How does a nanobody grip a helix whose greasy side chains lie among charged ones? The site on this GSKIP domain-containing protein from Rhodotorula mixes leucine, isoleucine, methionine and valine with acids and bases, then runs into a polar loop. A binder must cover the hydrocarbon without stranding charges away from water.

The target sequence: MPSTFAAGELEQALSEIPWGIRTHQLLPDDPSTPSAARAEIALLDDDESAVSVACAESGWAIVGSRGRCMKPGRSFDTLDDLLLAISPAFETARINKLMEKLAGVAQERGERAHDLHDEGPEAAHAP

The starting nanobody, our first parent: QVKLQESGGGLVQPGGSLRLSCASSVPLSNFPANGWYRQAPGKQRELVAGIHSSGITDYADSVKGRFTISRDDAKNTVFLQMNSLTTEDTAVYYCNAIRRRGGRDYFYWGQGTQVTVSS

A model of the two together, with the target as the first chain:
Amino acid sequence: MPSTFAAGELEQALSEIPWGIRTHQLLPDDPSTPSAARAEIALLDDDESAVSVACAESGWAIVGSRGRCMKPGRSFDTLDDLLLAISPAFETARINKLMEKLAGVAQERGERAHDLHDEGPEAAHAP
Amino acid sequence: QVKLQESGGGLVQPGGSLRLSCASSVPLSNFPANGWYRQAPGKQRELVAGIHSSGITDYADSVKGRFTISRDDAKNTVFLQMNSLTTEDTAVYYCNAIRRRGGRDYFYWGQGTQVTVSS
Repeated sequence: MPSTFAAGELEQALSEIPWGIRTHQLLPDDPSTPSAARAEIALLDDDESAVSVACAESGWAIVGSRGRCMKPGRSFDTLDDLLLAISPAFETARINKLMEKLAGVAQERGERAHDLHDEGPEAAHAP
Repeated sequence: QVKLQESGGGLVQPGGSLRLSCASSVPLSNFPANGWYRQAPGKQRELVAGIHSSGITDYADSVKGRFTISRDDAKNTVFLQMNSLTTEDTAVYYCNAIRRRGGRDYFYWGQGTQVTVSS
């Protein structure tokens, strides 16, 4: 089993981006990298494209792909950065989400920016 | 510690123009999205213009064709060019930036700059 930390990080990241992918599936442990958690992500780009990713303390890496050739061994700080690098459809979906968030933030109570941190996408509830 | 500083507000006659600047303490590459907002006395704050780092923009209907949002990454500054101003444009104008960090979006407000359109 991957560490509970890596599995938790993987699940959390996937839960935050359902709007930007077709589906995902957790993958079995890889004995050669027992500390990493893995998932396959079906991309919005087309019916055949998917990427397999690994989440570990060192970050996110592409460990396989289907439908499109993608070099393994690239490392990313976040799942978003990984998907932005390989999925034009994710990029389009992300743009739409950010423009929605700009409109939504207008109604939040104002504090000075350096005194306020949004807790992430809580204010970006689906309509 | 992201800081946003608006400037360029002031008093202007109807029909006039102003250019607002929002200077950032960090490179604009940190911001996938930026916005200009305004709040008139007794009114709710509203989005006036938004810009994505790709260059895609959006505008409130009340300002389309008169206002232009832009960003200059070399100057770490987001601009709002306001033309054909009317008294209904009188408000405090705020800039906002969305920063992506660790897969999460955080937003930051400037302190605002007053724009007054008066004869």

All structures and outcomes here are computed, and none has been measured. Numbering runs sequentially along each chain, not by an antibody scheme.

At the outset, the binder's framework residues Tyr37, Leu47 and Trp109 cover the target's helix from Leu102 to Ala106. CDR2 meets the target's Ile95, while CDR3 reaches from its Arg94 to Val105 and beyond.

Q: The binder's Pro32, in CDR1, grazes the target's Leu98, and its Arg99, in CDR3, has no lasting contact. What do P32L and R99L do together?

A: The variant scores below the parent. The model cannot place it reliably, so there are no new contacts to read, and either mutation could be responsible.

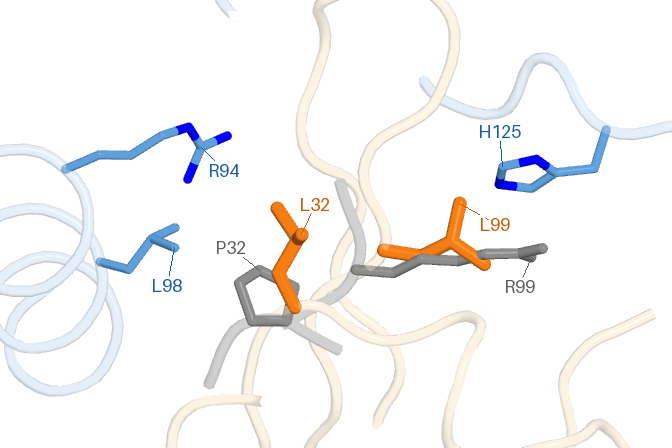
P32L and R99L near the target's Arg94, Leu98 and His125, with old side chains gray, new ones orange and target residues blue. Only one of the repeated predictions is pictured each time, with dashes for its possible hydrogen bonds; some don't hold up in repeat predictions, and the text doesn't count them.

Q: Ile56 in CDR2 rests against the target's Ile95, and Asp105 in CDR3 forms a salt bridge with the target's Arg94. How do I56L and D105S fare?

A: Predicted affinity falls sharply, and no dependable pose emerges. Serine cannot supply the charge for that bridge, a plausible cause, though the change in branching at position 56 may also matter.

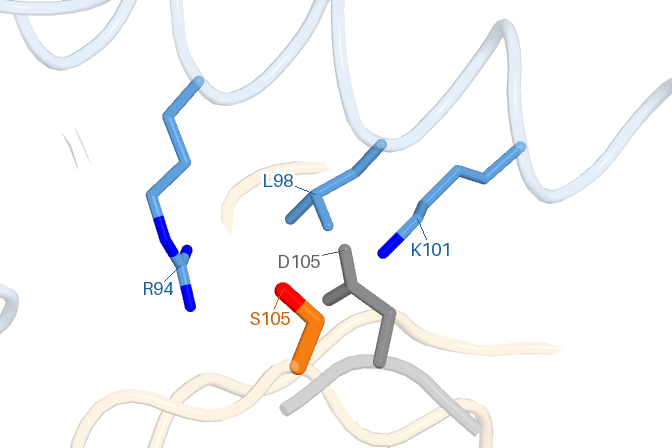
D105S with the target's Arg94, Leu98 and Lys101.

Q: Asp58 in CDR2 only brushes the target's Met99. What if D58N removes its charge but keeps its shape?

A: The prediction hardly moves, and the parent stays. Asn58 sits more fully against Met99, and the binder's Gln44 picks up the target's Gln107. Charge alone seems to matter little here.

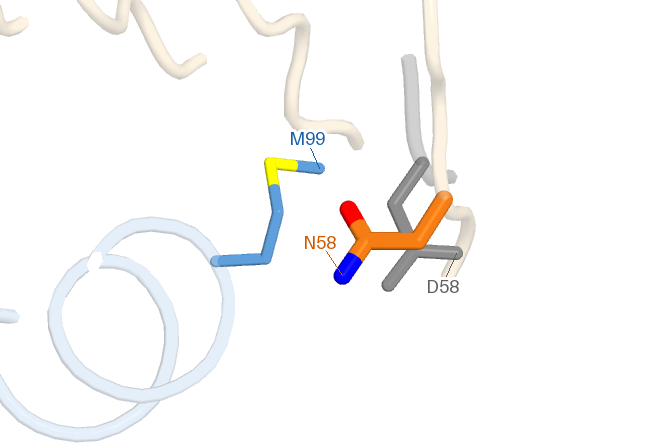
D58N beside the target's Met99.

Q: Return to the binder's Asp105, partner of the target's Arg94. What does D105Y do by itself?

A: It brings a large predicted loss, with no trustworthy pose. Both variants lacking this acid fare badly, which suggests that the charge pair helps anchor CDR3.

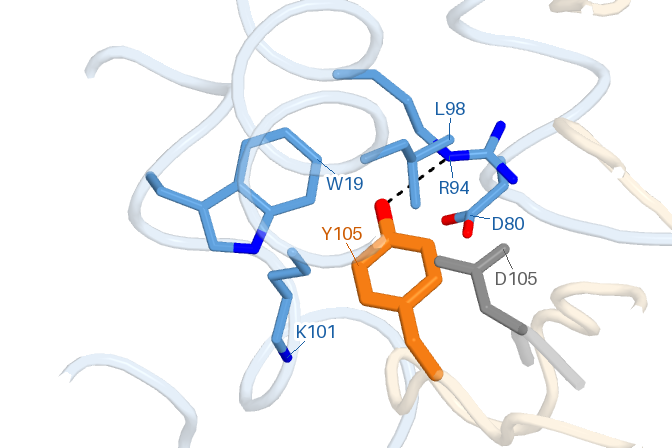
D105Y with the target's Trp19, Asp80, Arg94, Leu98 and Lys101.

Q: Gly50 in CDR2 lightly touches the target's Met99 and Leu102, while Ile98 in CDR3 leans on its Leu98 and Leu102. What follows from G50M with I98Q?

A: This variant is much less likely to bind, by the model, and its placement is uncertain. Methionine may crowd the helix, or glutamine may suit the leucines poorly; the pair cannot tell us which.

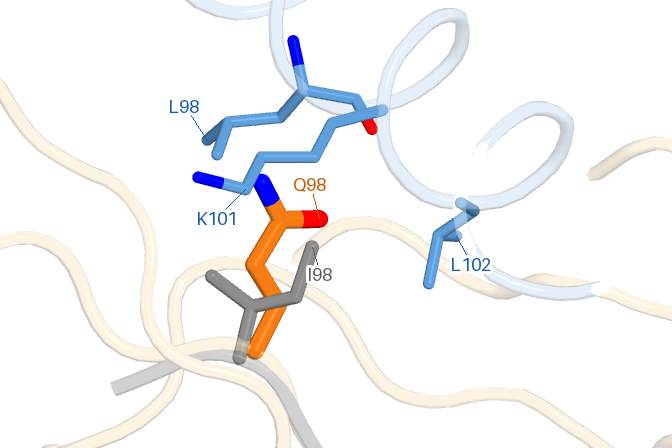
I98Q, overlaid on the parent's pose, with the target's Leu98, Lys101 and Leu102.

Q: What about P32L alone, replacing the CDR1 proline that skims the target's Leu98?

A: It scores far below the parent and yields no reliable pose. So light a contact does not explain the loss; proline may instead hold the loop in a useful shape.

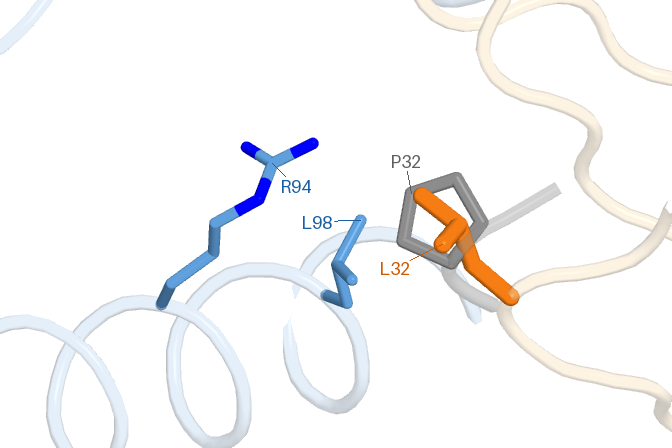
P32L near the target's Arg94 and Leu98.

Q: The binder's Ile98 lies against the target's Leu98 and Leu102. What happens with I98R?

A: The mutation is expected to reduce affinity greatly, and the model settles on no pose. In this parent, arginine probably trades useful hydrophobic contact for a positive charge near the target's Lys101.

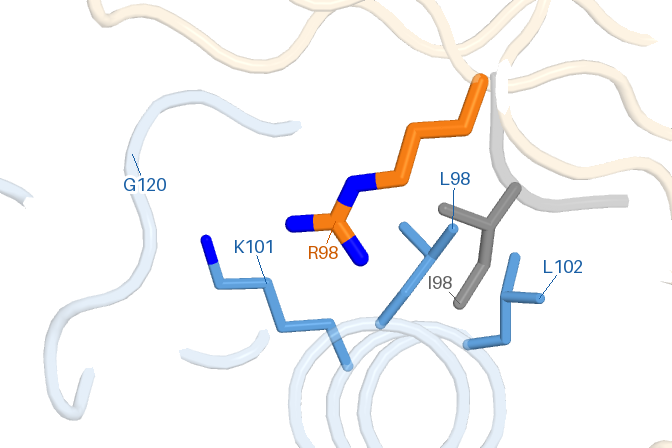
I98R with the target's Leu98, Lys101, Leu102 and Gly120.

Q: In CDR1, Pro32 and Asn34 make glancing contact with the target's Leu98 and Leu102, respectively. How does P32V with N34G compare?

A: Predicted affinity falls, again without a credible pose. Both mutations could loosen the loop, consistent with a structural role for proline, but their effects are not separated.

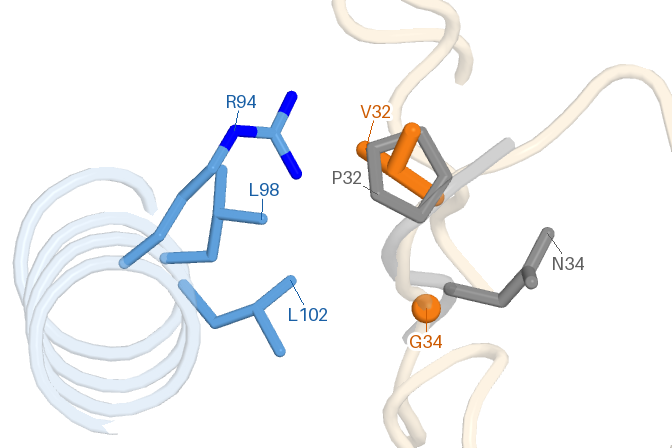
P32V and N34G with the target's Arg94, Leu98 and Leu102.

Q: The binder's Asp58 brushes the target's Met99, and Phe107 in CDR3 lies against its Val105 and Leu116. What comes of D58G with F107I?

A: The result is a large predicted gain, and this variant becomes the parent. The pose shifts. Gly58 lies lightly against the target's Ile95, Leu98 and Met99, while Ile107 meets its Val105 and Arg112. The binder's Arg45 gains a hydrogen bond to the backbone of the target's Ala106, Leu47 reaches the target's Met99, and His52 trades the target's Ile95 for Arg94. The binder's Ile98 leaves the target's Leu98, and its Arg100 moves away from the like charge of Arg94. Smaller side chains may let the binder settle differently, though neither mutation can claim the credit alone.

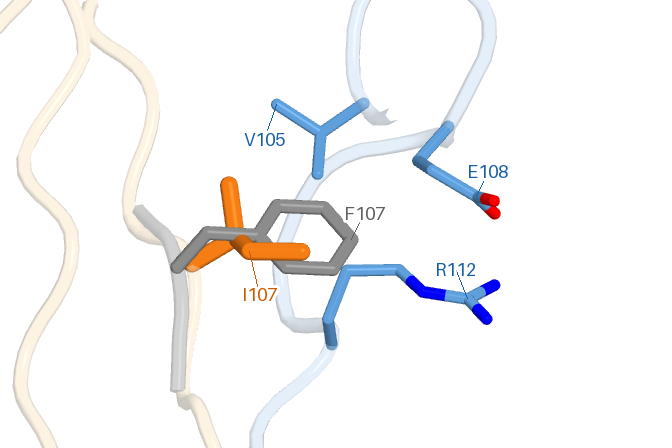
F107I, with the old binder overlaid on the new pose, beside the target's Val105, Glu108 and Arg112.

Q: The binder's Ile56 now nestles among the target's Leu84, Glu91, Arg94 and Ile95, and Asn96 in CDR3 grazes its Leu102 and Val105. What do I56Y and N96R do?

A: The variant scores far below the parent and cannot be placed with confidence. Both replacements are bulkier, so crowding at either position is a reasonable guess.

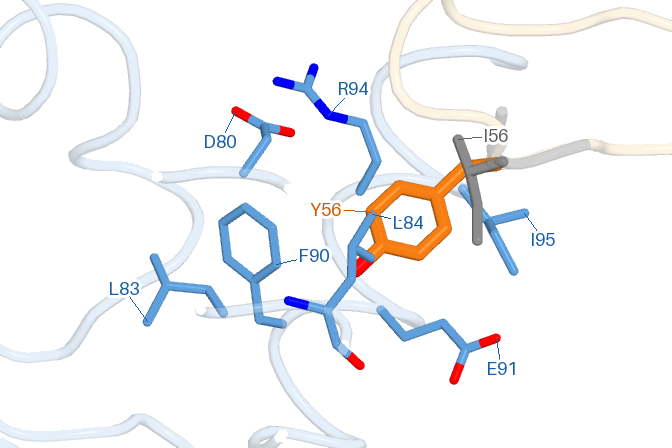
I56Y, overlaid on the parent's pose, with the target's Asp80, Leu83, Leu84, Phe90, Glu91, Arg94 and Ile95.

Q: Take Ile56 again, amid those four target residues, along with CDR3's Arg104, which just reaches the target's Asp115. What about I56H with R104V?

A: By the model, binding becomes less likely. His56 keeps Leu84 and Glu91, even hydrogen bonding to the latter, but gives up Arg94 and Ile95; Val104 finds no stable partner. The polar bond may not repay the lost packing, although the missing arginine could contribute.

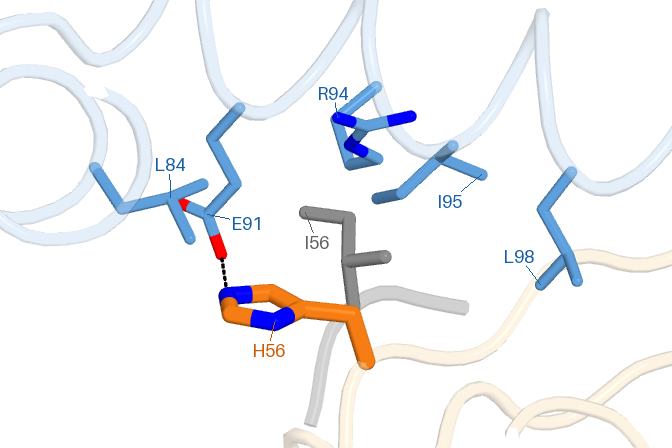
I56H with the target's Leu84, Glu91, Arg94, Ile95 and Leu98.

Q: In CDR2, His52 rests on the target's Arg94 and Leu98, and Ser54 skims its Asp81 and Leu84. How do H52Y and S54P fare?

A: They score level with the parent, which is kept. Tyr52 retains both contacts and adds a hydrogen bond to the target's Asp80. Pro54 has no persistent contact, and the binder's Ile56 loses Arg94, so gains and losses may cancel.

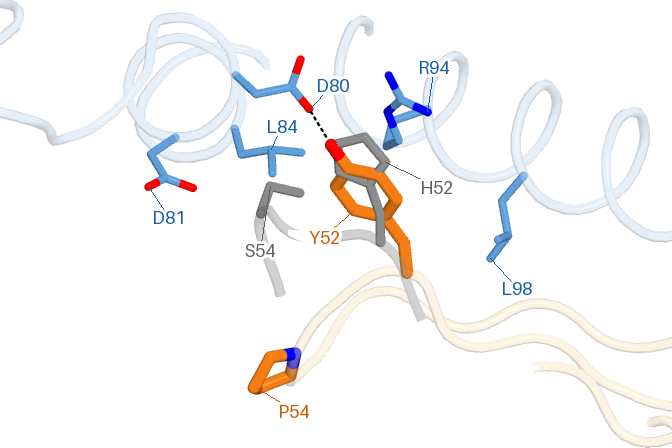
H52Y and S54P with the target's Asp80, Asp81, Leu84, Arg94 and Leu98.

Q: Gly35, in CDR1, makes faint contact with the target's Leu102. What does G35V do?

A: Predicted affinity drops steeply, and no convincing pose remains. A branched side chain may take up space that Leu102 needs, or disturb the nanobody's own fold.

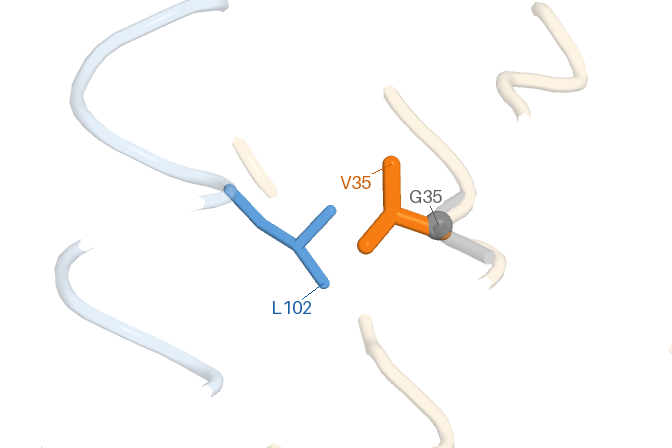
G35V, overlaid on the parent's pose, beside the target's Leu102.

Q: The binder's Ile98 now contacts the target's Lys101 and Leu102, and its Ile107 contacts Val105 and Arg112. What happens with I98R plus I107W?

A: There is no clear predicted change, so neither is adopted. Arg98 sits near the like charge of Lys101, while Trp107 covers Leu102 and Val105, and the binder's Trp109 also gains Val105. Why is arginine tolerated this time? Tryptophan may compensate by covering Leu102, or the shifted pose may ask less of position 98.

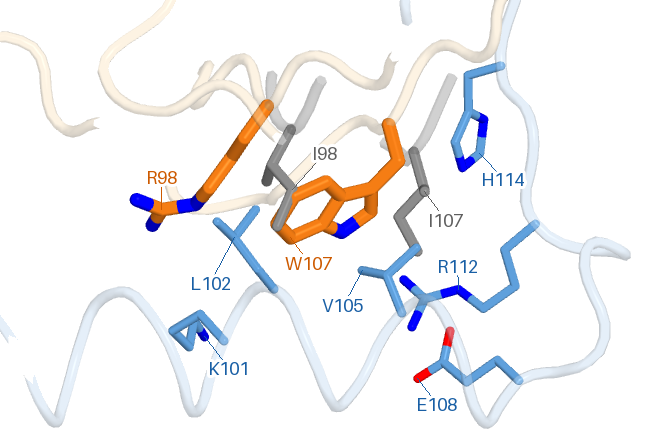
I107W and I98R with the target's Lys101, Leu102, Val105, Glu108, Arg112 and His114.

Q: The binder's Gly58 lies lightly against the target's Ile95, Leu98 and Met99. What does G58S change?

A: It gives a predicted loss. The pose shifts, and Ser58 grazes only Met99. The binder's Pro32 and Ala33 gain the target's Leu98 and Leu102, but Leu47 loses Met99, and His52 returns to Ile95 at the cost of Arg94 and Leu98. This partly reverses the earlier shift, suggesting that even a small side chain here hinders the close approach glycine allows.

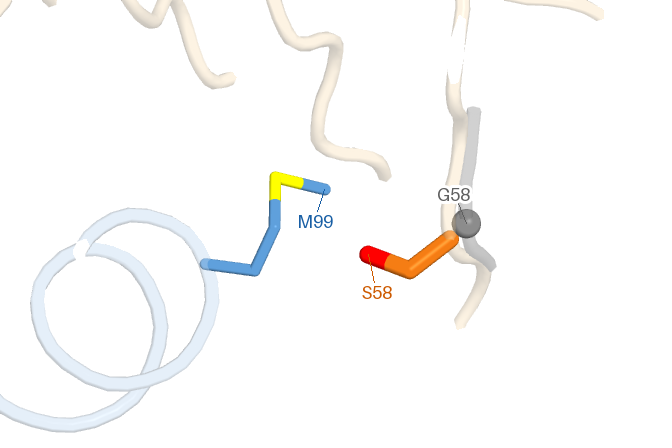
G58S, with the old binder overlaid on the new pose, beside the target's Met99.

Q: The binder's Ile56 touches the target's Leu84, Glu91, Arg94 and Ile95. What if I56V removes one carbon?

A: This is expected to enhance affinity, and the variant becomes the parent. Val56 keeps Leu84, Arg94 and Ile95 but releases Glu91. A compact, branched hydrocarbon probably fits the patch without pressing on the acid.

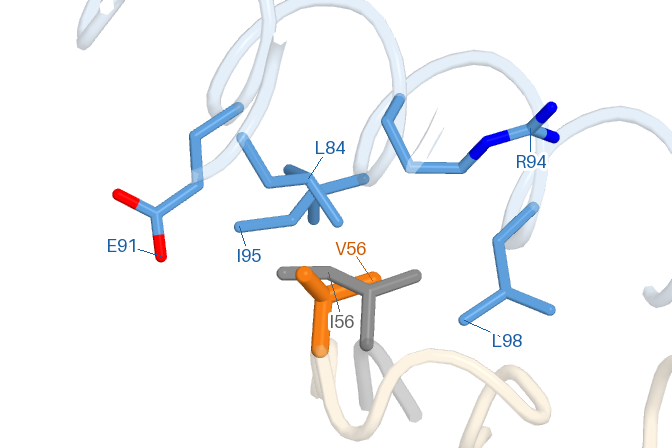
I56V with the target's Leu84, Glu91, Arg94, Ile95 and Leu98.

Q: The binder's Asn96, at the base of CDR3, just touches the target's Leu102 and Val105. How does N96P fare?

A: It scores far below the parent, with no secure placement. Proline removes a backbone hydrogen bond donor and may distort the strand entering the loop. The arginine variant also fared badly, so this position may tolerate little change.

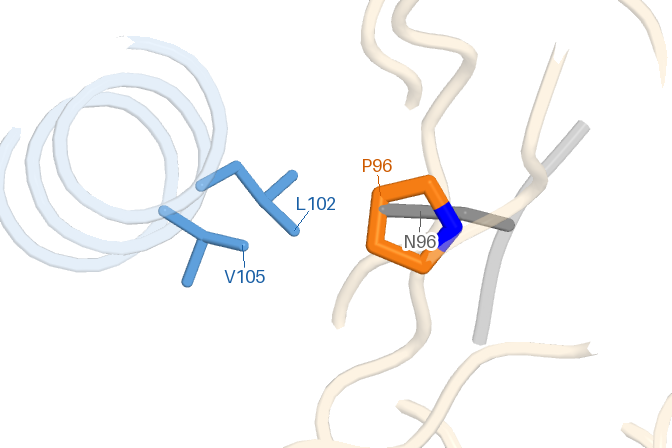
N96P with the target's Leu102 and Val105.

Q: The binder's Ile98 sits against the target's Lys101 and Leu102, while its Arg104 brushes Ala113. What do I98T and R104F do?

A: Predicted affinity holds about steady, and the parent is retained. Thr98 keeps only slight contact with Leu102, Phe104 has no regular partner, and the binder's Ile107 loses a backbone hydrogen bond to the target's Glu111. The contacts do not explain why this costs so little.

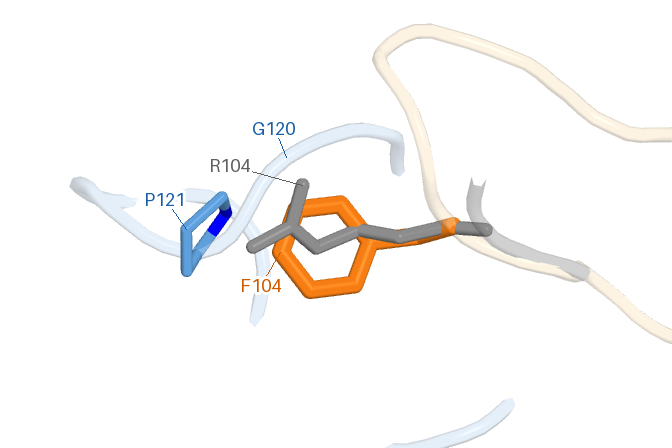
R104F, with the old binder overlaid on the new pose, near the target's Gly120 and Pro121.

The best design carries I56V, D58G and F107I. It scores far above the start, with moderate confidence in its modelled interface.

Its sequence: QVKLQESGGGLVQPGGSLRLSCASSVPLSNFPANGWYRQAPGKQRELVAGIHSSGVTGYADSVKGRFTISRDDAKNTVFLQMNSLTTEDTAVYYCNAIRRRGGRDYIYWGQGTQVTVSS

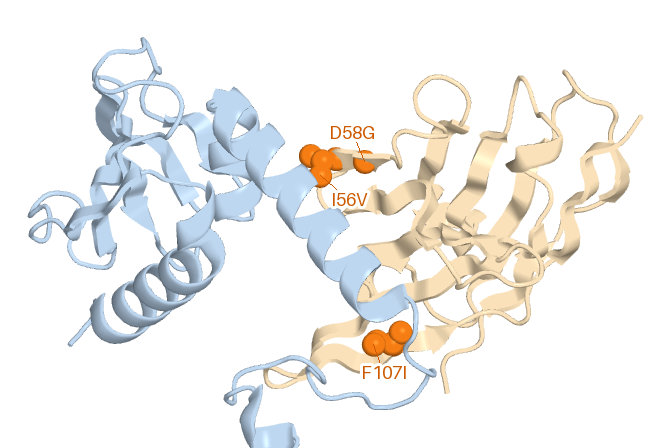
The final complex, with the target pale blue, the binder pale orange and side chains that differ from the start as orange spheres.

So what does this target want? The predictions favor hydrophobic cover for its helix: the binder's Tyr37, Leu47, Ile98, Ile107 and Trp109 together span the target's Met99, Leu102, Ala103, Val105 and Ala106. Backbone hydrogen bonds add to this, from the binder's Tyr37 to Leu102, Arg45 to Ala106 through Glu108, Trp109 to Glu108, and Ile107 to Glu111.

In CDR2, they favor a ring at position 52 against the target's Arg94 and Leu98, a small branched hydrocarbon at 56, and glycine at 58. In CDR3, they favor an acid at 105, which pairs with the target's Arg94 at the start and Lys101 at the end. Positions 98 and 107 appear more forgiving in the final pose, though only paired mutations test this.

The predictions argue against replacing the binder's Pro32 or Asn96, removing the charge at 105, or adding bulk at 35, 56 or 58. In these models, room for the helix seems to count for more than an extra hydrogen bond.